# Fitting a minibinder to a halobacterial ester cyclase

A methionine on one of the target's β-strands is the landmark of this site, with both helices of the starting binder resting against it. The target is an ester cyclase sequence from Halobacteria, and the binder is an 85-residue miniprotein.

Target: MVTTTTVAEANVETQRRLVAEVWNDRNPDAAHEFFAEGCVAYDPTAPEAIRGPEGYAAYVRDTLRAFPNFHVDLHAVVADGNRVMTHYTVSGKNDGPFGPLPPTGRFVEMEGMSTVRYVDGRIIELREFVDTAALRRQLGLSFPAVLLTLPRLALREVRRRR

Starting binder: MEEEEDRTVLLVTFKKDGSEKVYFPSPEGFRLFLLEALEYAKENFSEEAYEAFKKYLKEYLKEKDEKAKKRGLPTFEEFYKDILS

Predicted starting complex, target first:
């Protein structure tokens, strides 16, 4: 039997496993199995580039802290040799701190896409494309709602921290 | 020697359970998100891969619009049809 697994097929499976094992199984440390040592990831919601497998694991951990029931629904993968595009929906309730922001208590659900580049079966570059306006709107952080939301979040954070 | 991965564009779709919610984004935010992703894809992927991804998205959004119509919700078409044409 000749091999039936191409590089493209392997990269599709790696994307499926990344979503299932790191994100949906809530195992950030598994990121080391998927990312190359010199990798970089970009997410418009993150303040800085995410570097290395440890950086990605921390990024996952921070996201799961902000949204304890965070879920990725992977819809499609297009593989083109060592490059991949994905389309997905993410959802979760913001019950933890999200960067400098206290928890809003709001549910989010939004579309996302990514592009991924592989070297030797591991991710060397990952780019997220996300509707950040939808995210801000759903969290109550767009103008003019932000004028009411920020004081409420500050009060809630004081009560939560005691 | 054949280099199958160099010539193969593969599209895989995954089943979605029946509990999906219909969400409609802000008009301009959704459009910008789509443009940014597709512009990057056009510059960095083969024409075949880019066109496959566009076709998939067009079909996905058309289906989502049909579900939104059945629920009396706004549709996305005016925000994506020129980008995905």
């Amino acid at each position: 039997m000749v091999t039936t697994t191409t590089v493209a097929e392997a990269n599709v499976e790696t994307q499926r496993r990344l979503v299932a094992e790191v994100w949906n199984d809530r195992n950030p440390d598994a990121a080391h199995e998927f990312f190359a040592e010199g990798c970089v990831a970009y997410d418009p919601t993150a303040p800085e580039a995410i570097r290395g497998p440890e950086g990605y694991a921390a990024y996952v951990r921070d996201t799961l802290r902000a949204f304890p029931n965070f879920h990725v629904d992977l819809h499609a993968v297009v593989a083109d040799g060592n490059r991949v595009m994905t389309h997905y929906t993410v959802s979760g309730k913001n019950d933890g701190p999200f960067g400098p922001l206290p928890p809003t208590g709001r549910f989010v659900e939004m579309e996302g896409m990514s592009t991924v580049r592989y070297v030797d079966g591991r991710i060397i570059e990952l780019r997220e494309f996300v509707d950040t306006a939808a995210l801000r709107r759903q969290l109550g952080l767009s103008f003019p709602a932000v004028l009411l939301t920020l004081p409420r979040l500050a009060l809630r954070e004081v009560r939560r921290r005691r | 020697m054949e280099e199958e991965e160099d010539r193969t564009v593969l599209l895989v779709t995954f089943k979605k359970d029946g509990s999906e919610k219909v969400y409609f984004p802000s008009p301009e935010g959704f459009r910008l998100f789509l443009l940014e992703a597709l512009e990057y894809a056009k510059e960095n992927f083969s024409e075949e891969a880019y066109e496959a991804f566009k076709k998939y998205l067009k079909e996905y959004l058309k289906e989502k619009d049909e579900k939104a119509k059945k629920r009396g919700l706004p549709t996305f078409e005016e925000f994506y049809k020129d980008i995905l044409s």

That methionine is the target's M113, flanked by M85, H87 and F129. While the binder's helices cover this surface, its first strand pairs with the target's H75, V77 and A79 through backbone hydrogen bonds.

Every structure and binding effect here comes from computer prediction, with nothing measured. All substitutions are in the binder, and each trial is compared with the parent, meaning the best design so far.

## The loop before helix 1 and the helix-covered sheet

In trial 1, the Y23I and P25A changes seem to do nothing to predicted binding, so the parent stays. The binder's Y23 lies against the target's A134 and Q138 and hydrogen-bonds to Q138, while P25 only grazes D131. Neither replacement keeps a steady contact. New interactions may compensate, as binder D6 and T8 reach target R137 and binder F24 meets Q138.

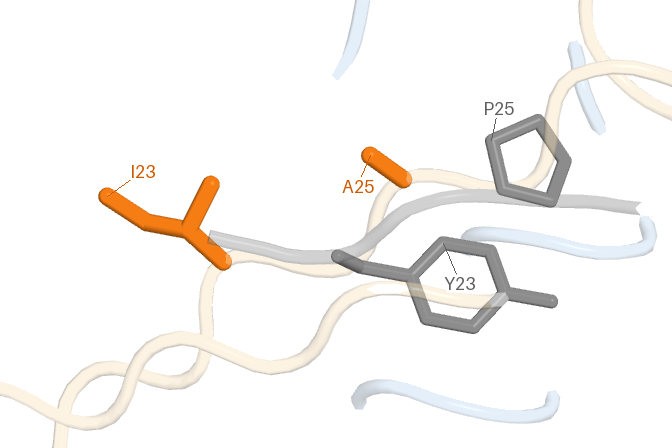
Y23I and P25A, with the old binder overlaid on the new pose and no target residue near enough to draw; close-ups show old side chains in gray, new ones in orange and target residues in blue. In every panel, a dashed line is a polar contact in that particular model; the description keeps to bonds found in a majority of the models.

Trial 2 examines Y23Q with L57E, and the predicted result is a large loss against the parent. No reliable pose emerges. In the parent, binder L57 sits on the target's H87 and M113, where a glutamate would probably bury a charge. Since Y23 has already proved replaceable, I suspect L57E, though the pair is not separated.

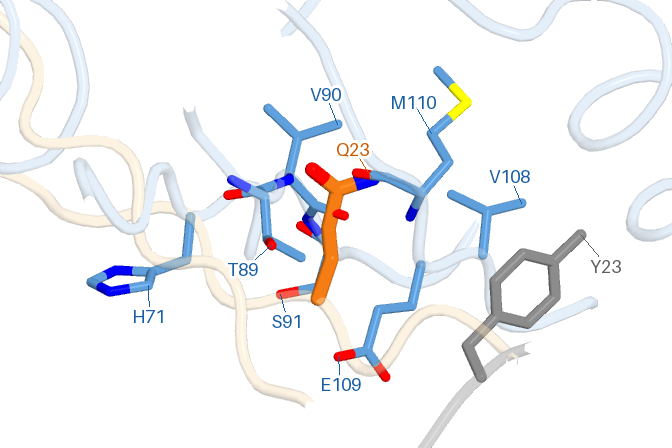
Y23Q overlaid on the parent's pose, with target residues including T89, E109 and M110.

The predicted binding call for trial 3, E4I with L34A, is no change. Binder position 4 has no lasting target contact either way. L34 only brushes the target's M113, yet the smaller alanine settles against it, suggesting that bulk is unnecessary here. Binder K16 gains a salt bridge to target D73, while F30 loses its backbone hydrogen bond to target D131.

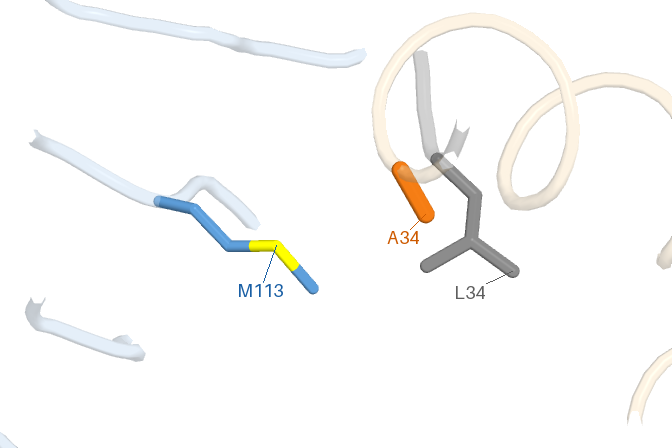
L34A beside the target's M113.

For trial 4, there is reason to expect that Y23R with F45R makes binding much weaker. The complex cannot be placed with confidence. The parent's F45, in the loop between the helices, covers the target's D80, R83, V84, M85 and T115. An arginine there might be repelled by R83 and suit the greasy M85 poorly, but Y23R could also contribute.

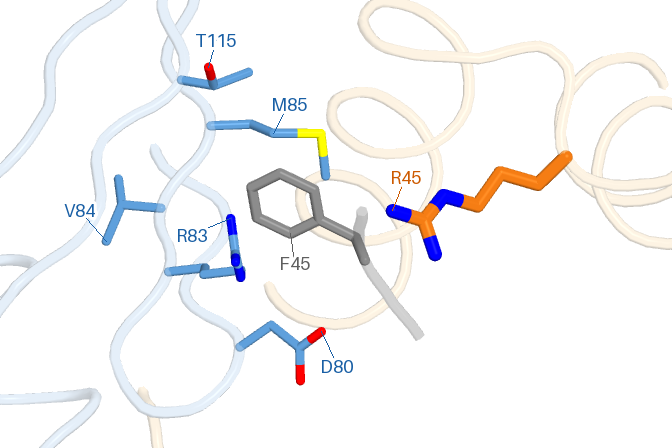
F45R overlaid on the parent's pose, with target D80, R83, V84, M85 and T115.

## The start of helix 1 and the interhelix loop

I'd call trial 5, F30L with F33Y, neutral for predicted binding. Binder F30 makes a backbone hydrogen bond to the target's D131, which L30 merely skims. Y33 keeps the phenylalanine's contacts with target G112, M113, F129, V130 and D131, but leaves E111, so the added hydroxyl appears to fit. Elsewhere, binder R7 and K16 form salt bridges to target D80 and D73, and K21 leaves target F107.

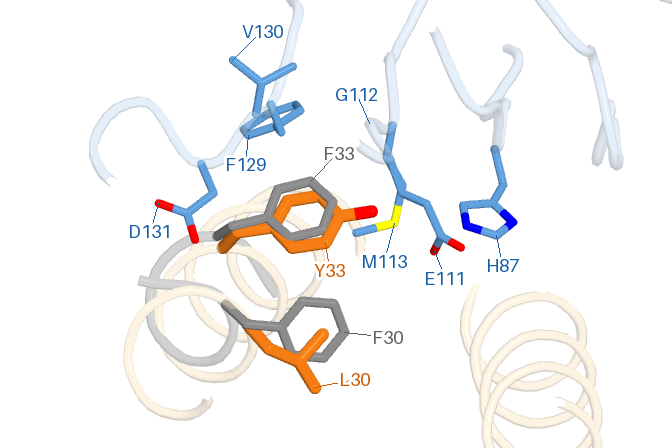
F30L and F33Y, with target residues including E111, M113, F129 and D131.

As a variant of the parent, trial 6, F30A with Y50F, is predicted to be a far weaker binder. A30 loses the backbone bond to target D131, and F50 loses the tyrosine's faint touch on target M85. Binder F53 also pulls away from the target's T86 and H87. The D131 bond has gone before without penalty, so disturbed helix packing seems a likelier cause, from either substitution.

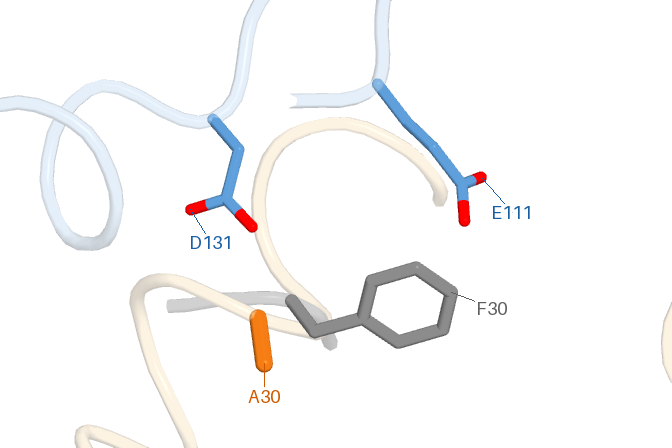
F30A near the target's E111 and D131.

In trial 7, the F45M and Y60T changes seem to hurt predicted binding badly, leaving no trustworthy pose. Methionine keeps binder position 45 hydrophobic but removes the ring over target M85. The parent's Y60 lies against target H87 and E111 and hydrogen-bonds to E111, a reach that threonine probably cannot match. That is a plausible cause, though neither substitution is tested alone.

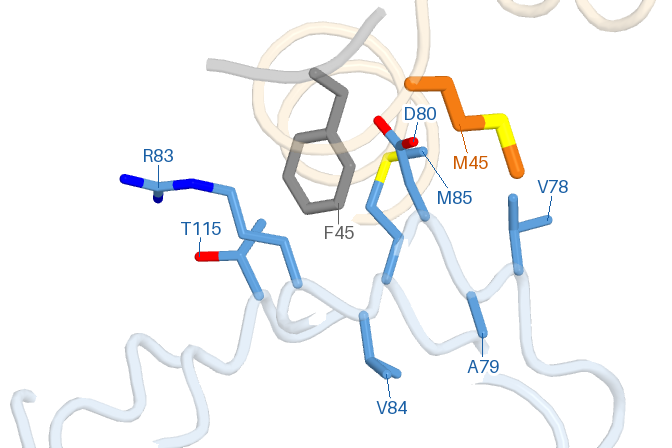
F45M overlaid on the parent's pose, with target residues including D80, R83, M85 and T115.

Trial 8 tests F30K with S46N, and the predicted result is a loss relative to the parent. K30 keeps the backbone bond to target D131 and adds a salt bridge to E111. N46 retains the serine's hydrogen bonds to target D80 and also packs against it. These contacts don't explain the loss, a reminder that an extra salt bridge need not improve a design.

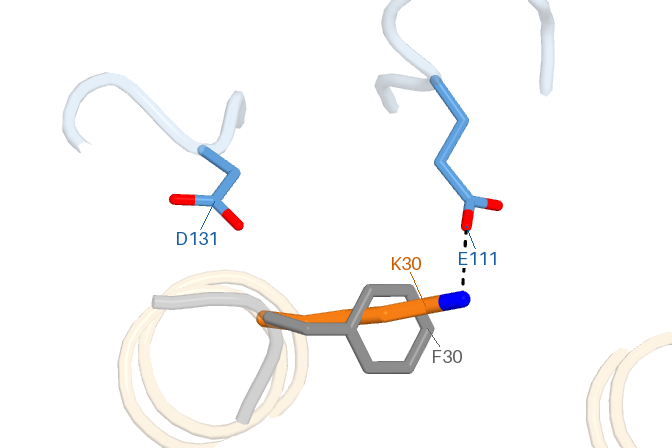
F30K with the target's E111 and D131.

The predicted binding call for trial 9, K21P with F33M, is a gain, and this variant becomes the parent. Binder K21 rests on the target's F107 and E109, whereas P21 has no steady contact. M33 holds on to target G112, F129 and V130, a smaller footprint than the phenylalanine's. Proline may stiffen the loop, or flexible methionine may fit the shallow surface at G112 more easily. Both are inferences, and the credit belongs to the pair.

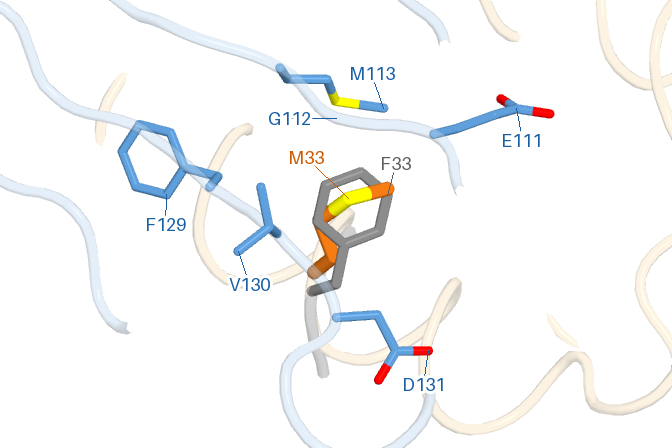
F33M, with target residues including G112, M113, F129 and V130.

## The paired strand and the rim of the site

For trial 10, there is reason to expect that T8H with F45N makes binding neither stronger nor weaker, so it is not kept. Binder position 8 stays at the fringe, near target A79. N45 keeps only target M85 from the phenylalanine's broad patch, and binder S46 loses its backbone bond to target D80, while A41 closes on M85. The ring at 45 therefore looks dispensable in this parent, which cautions against blaming its removal alone for trials 4 and 7.

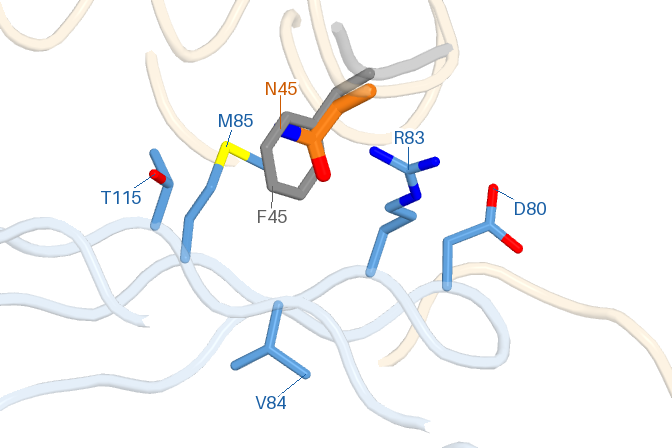
F45N with target D80, R83, V84, M85 and T115.

I'd call trial 11, R7Y with L11I, a tie in predicted binding. Neither residue at binder position 7 engages the target steadily. I11 rests on target V78 just as leucine does, as one might expect of a similar aliphatic side chain that suits strands. Binder P25 and A41 add contacts to target R137 and M85, without a net benefit.

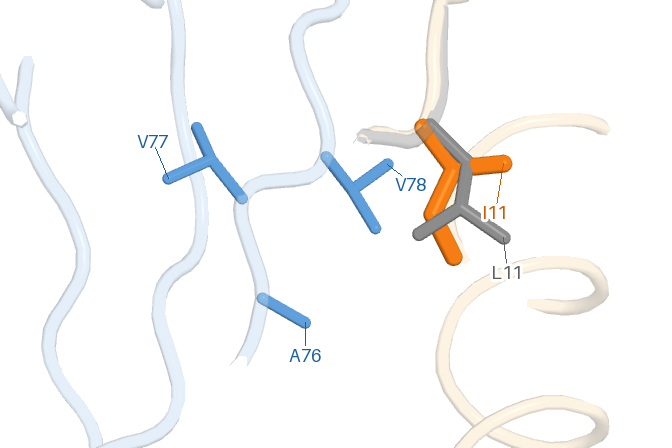
L11I beside the target's A76, V77 and V78.

Trial 12, V9A with A41L, is predicted to bind as effectively as the parent. Binder position 9 is marginal before and after, close to target A79. L41 packs against target M85, which the parent's alanine only grazes, and binder N44 reaches target R83. However, binder Y40 loses its hydrogen bond and packing with target R127, and F45 leaves T115. The larger side chain may gain its contact by displacing neighbors.

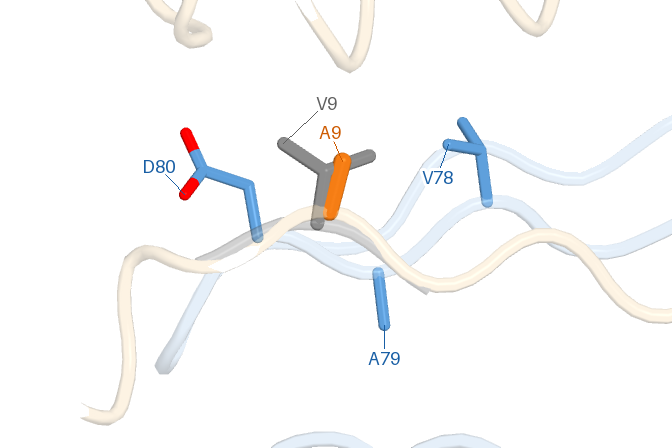
V9A near the target's V78, A79 and D80.

In trial 13, the V22G and K64A changes seem to leave predicted binding where it is. Binder V22 lies on the target's E109, while glycine makes only a glancing contact with E111. A64 gives up the lysine's salt bridge to target E111, and binder A41 again meets M85. The bridge may be worth little, as is common for charge pairs exposed to water.

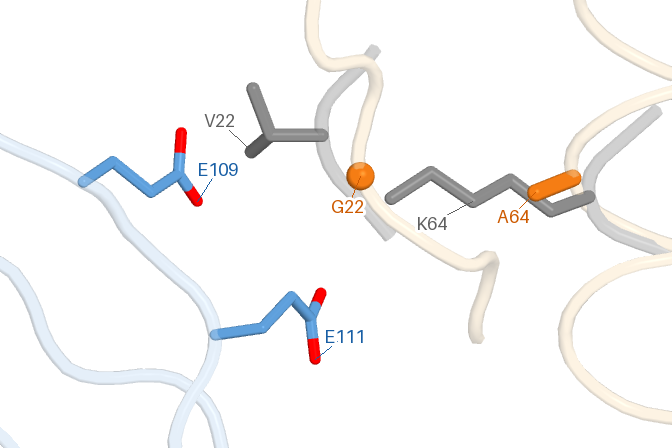
V22G and K64A with the target's E109 and E111.

Trial 14 looks at F14H with K16H, and the predicted result is parity with the parent. Binder F14 spans the target's R16 and L74 through V77, with a backbone bond to H75, whereas H14 just brushes L74 and H75. H16 loses the lysine's salt bridge to target D73. Binder L10 also leaves target A8, while A41 meets M85. The contacts don't explain why so much can go at no apparent cost.

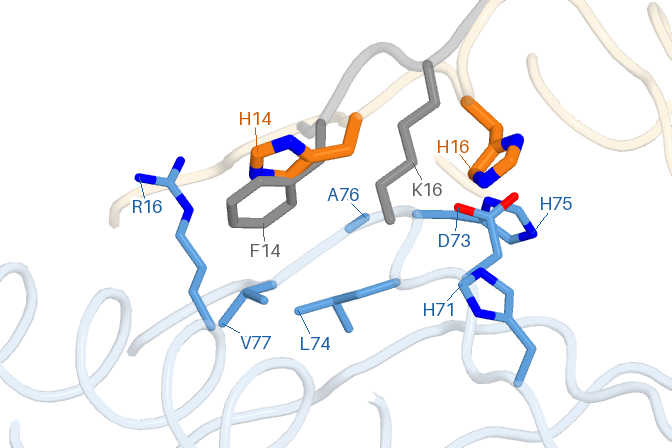
F14H and K16H, with target residues including R16, D73, L74 and H75.

## Loop, strand and helix 1

The predicted binding call for trial 15, F24D with S26D, is a gain, making this the new parent. Binder F24 lies against the target's M110 and E111, but D24 instead forms a salt bridge with R137 and a hydrogen bond with Q138. S26 hardly reaches R137, while D26 packs against it and makes its own salt bridge. Carboxylates sharing this arginine plausibly anchor the loop to the target's helix, though neither is tested separately. Binder A41 also meets target M85, but it does that in several ties too.

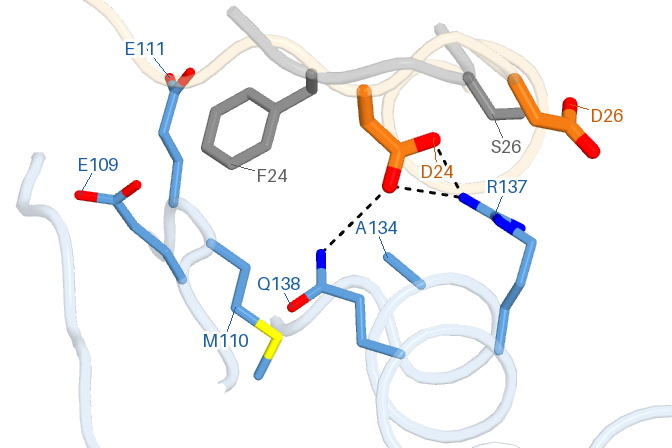
F24D and S26D, with target residues including E111, R137 and Q138.

For trial 16, there is reason to expect that L11E with E36D makes binding weaker, so the parent stands. E11 still touches target V78, and D36 still touches F129. Binder M33 gains target M113, but V22 leaves target T89 and F53 leaves H87. A carboxylate probably suits V78 less well than leucine or isoleucine does, although the shorter side chain at 36 may share the blame.

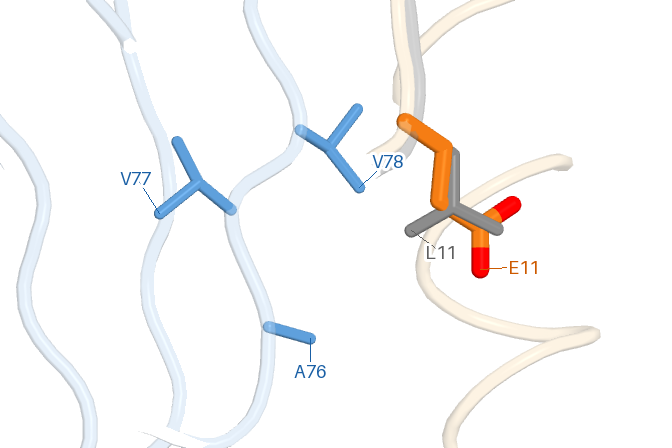
L11E beside the target's A76, V77 and V78.

## The whole interface

The best design comes from trial 15 and carries K21P, F33M, F24D and S26D. It is predicted to bind better than the start, with a confidently modelled interface.

Final binder: MEEEEDRTVLLVTFKKDGSEPVYDPDPEGFRLMLLEALEYAKENFSEEAYEAFKKYLKEYLKEKDEKAKKRGLPTFEEFYKDILS

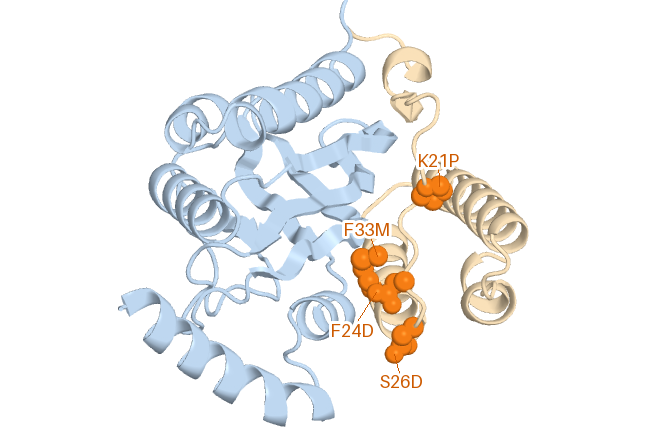
The final complex, with the target in pale blue, the binder in pale orange and side chains that differ from the start as orange spheres.

The predictions favor a paired strand beside a largely hydrophobic helical face. Binder L10, V12 and F14 make backbone bonds to the target's A79, V77 and H75, with an aliphatic residue at 11 over V78. Binder M33, A37, F53 and L57 cover the target's central patch of M85, H87, M113 and F129. Around it, binder Y40, Y56 and Y60 hydrogen-bond to target R127, H87 and E111, and S46 holds D80. Several of these positions are never varied, so their importance is inferred from the model.

The favored additions are proline at binder position 21 together with methionine at 33, and aspartates at 24 and 26 facing the target's R137 and Q138. Binder positions 14, 16, 22, 23, 45 and 64 each tolerate at least one replacement.

The predictions argue against acids at the binder's hydrophobic positions 11 and 57, alanine or lysine at 30, arginine or methionine at 45, and threonine at 60. Each warning comes from a paired substitution, so treat it as provisional.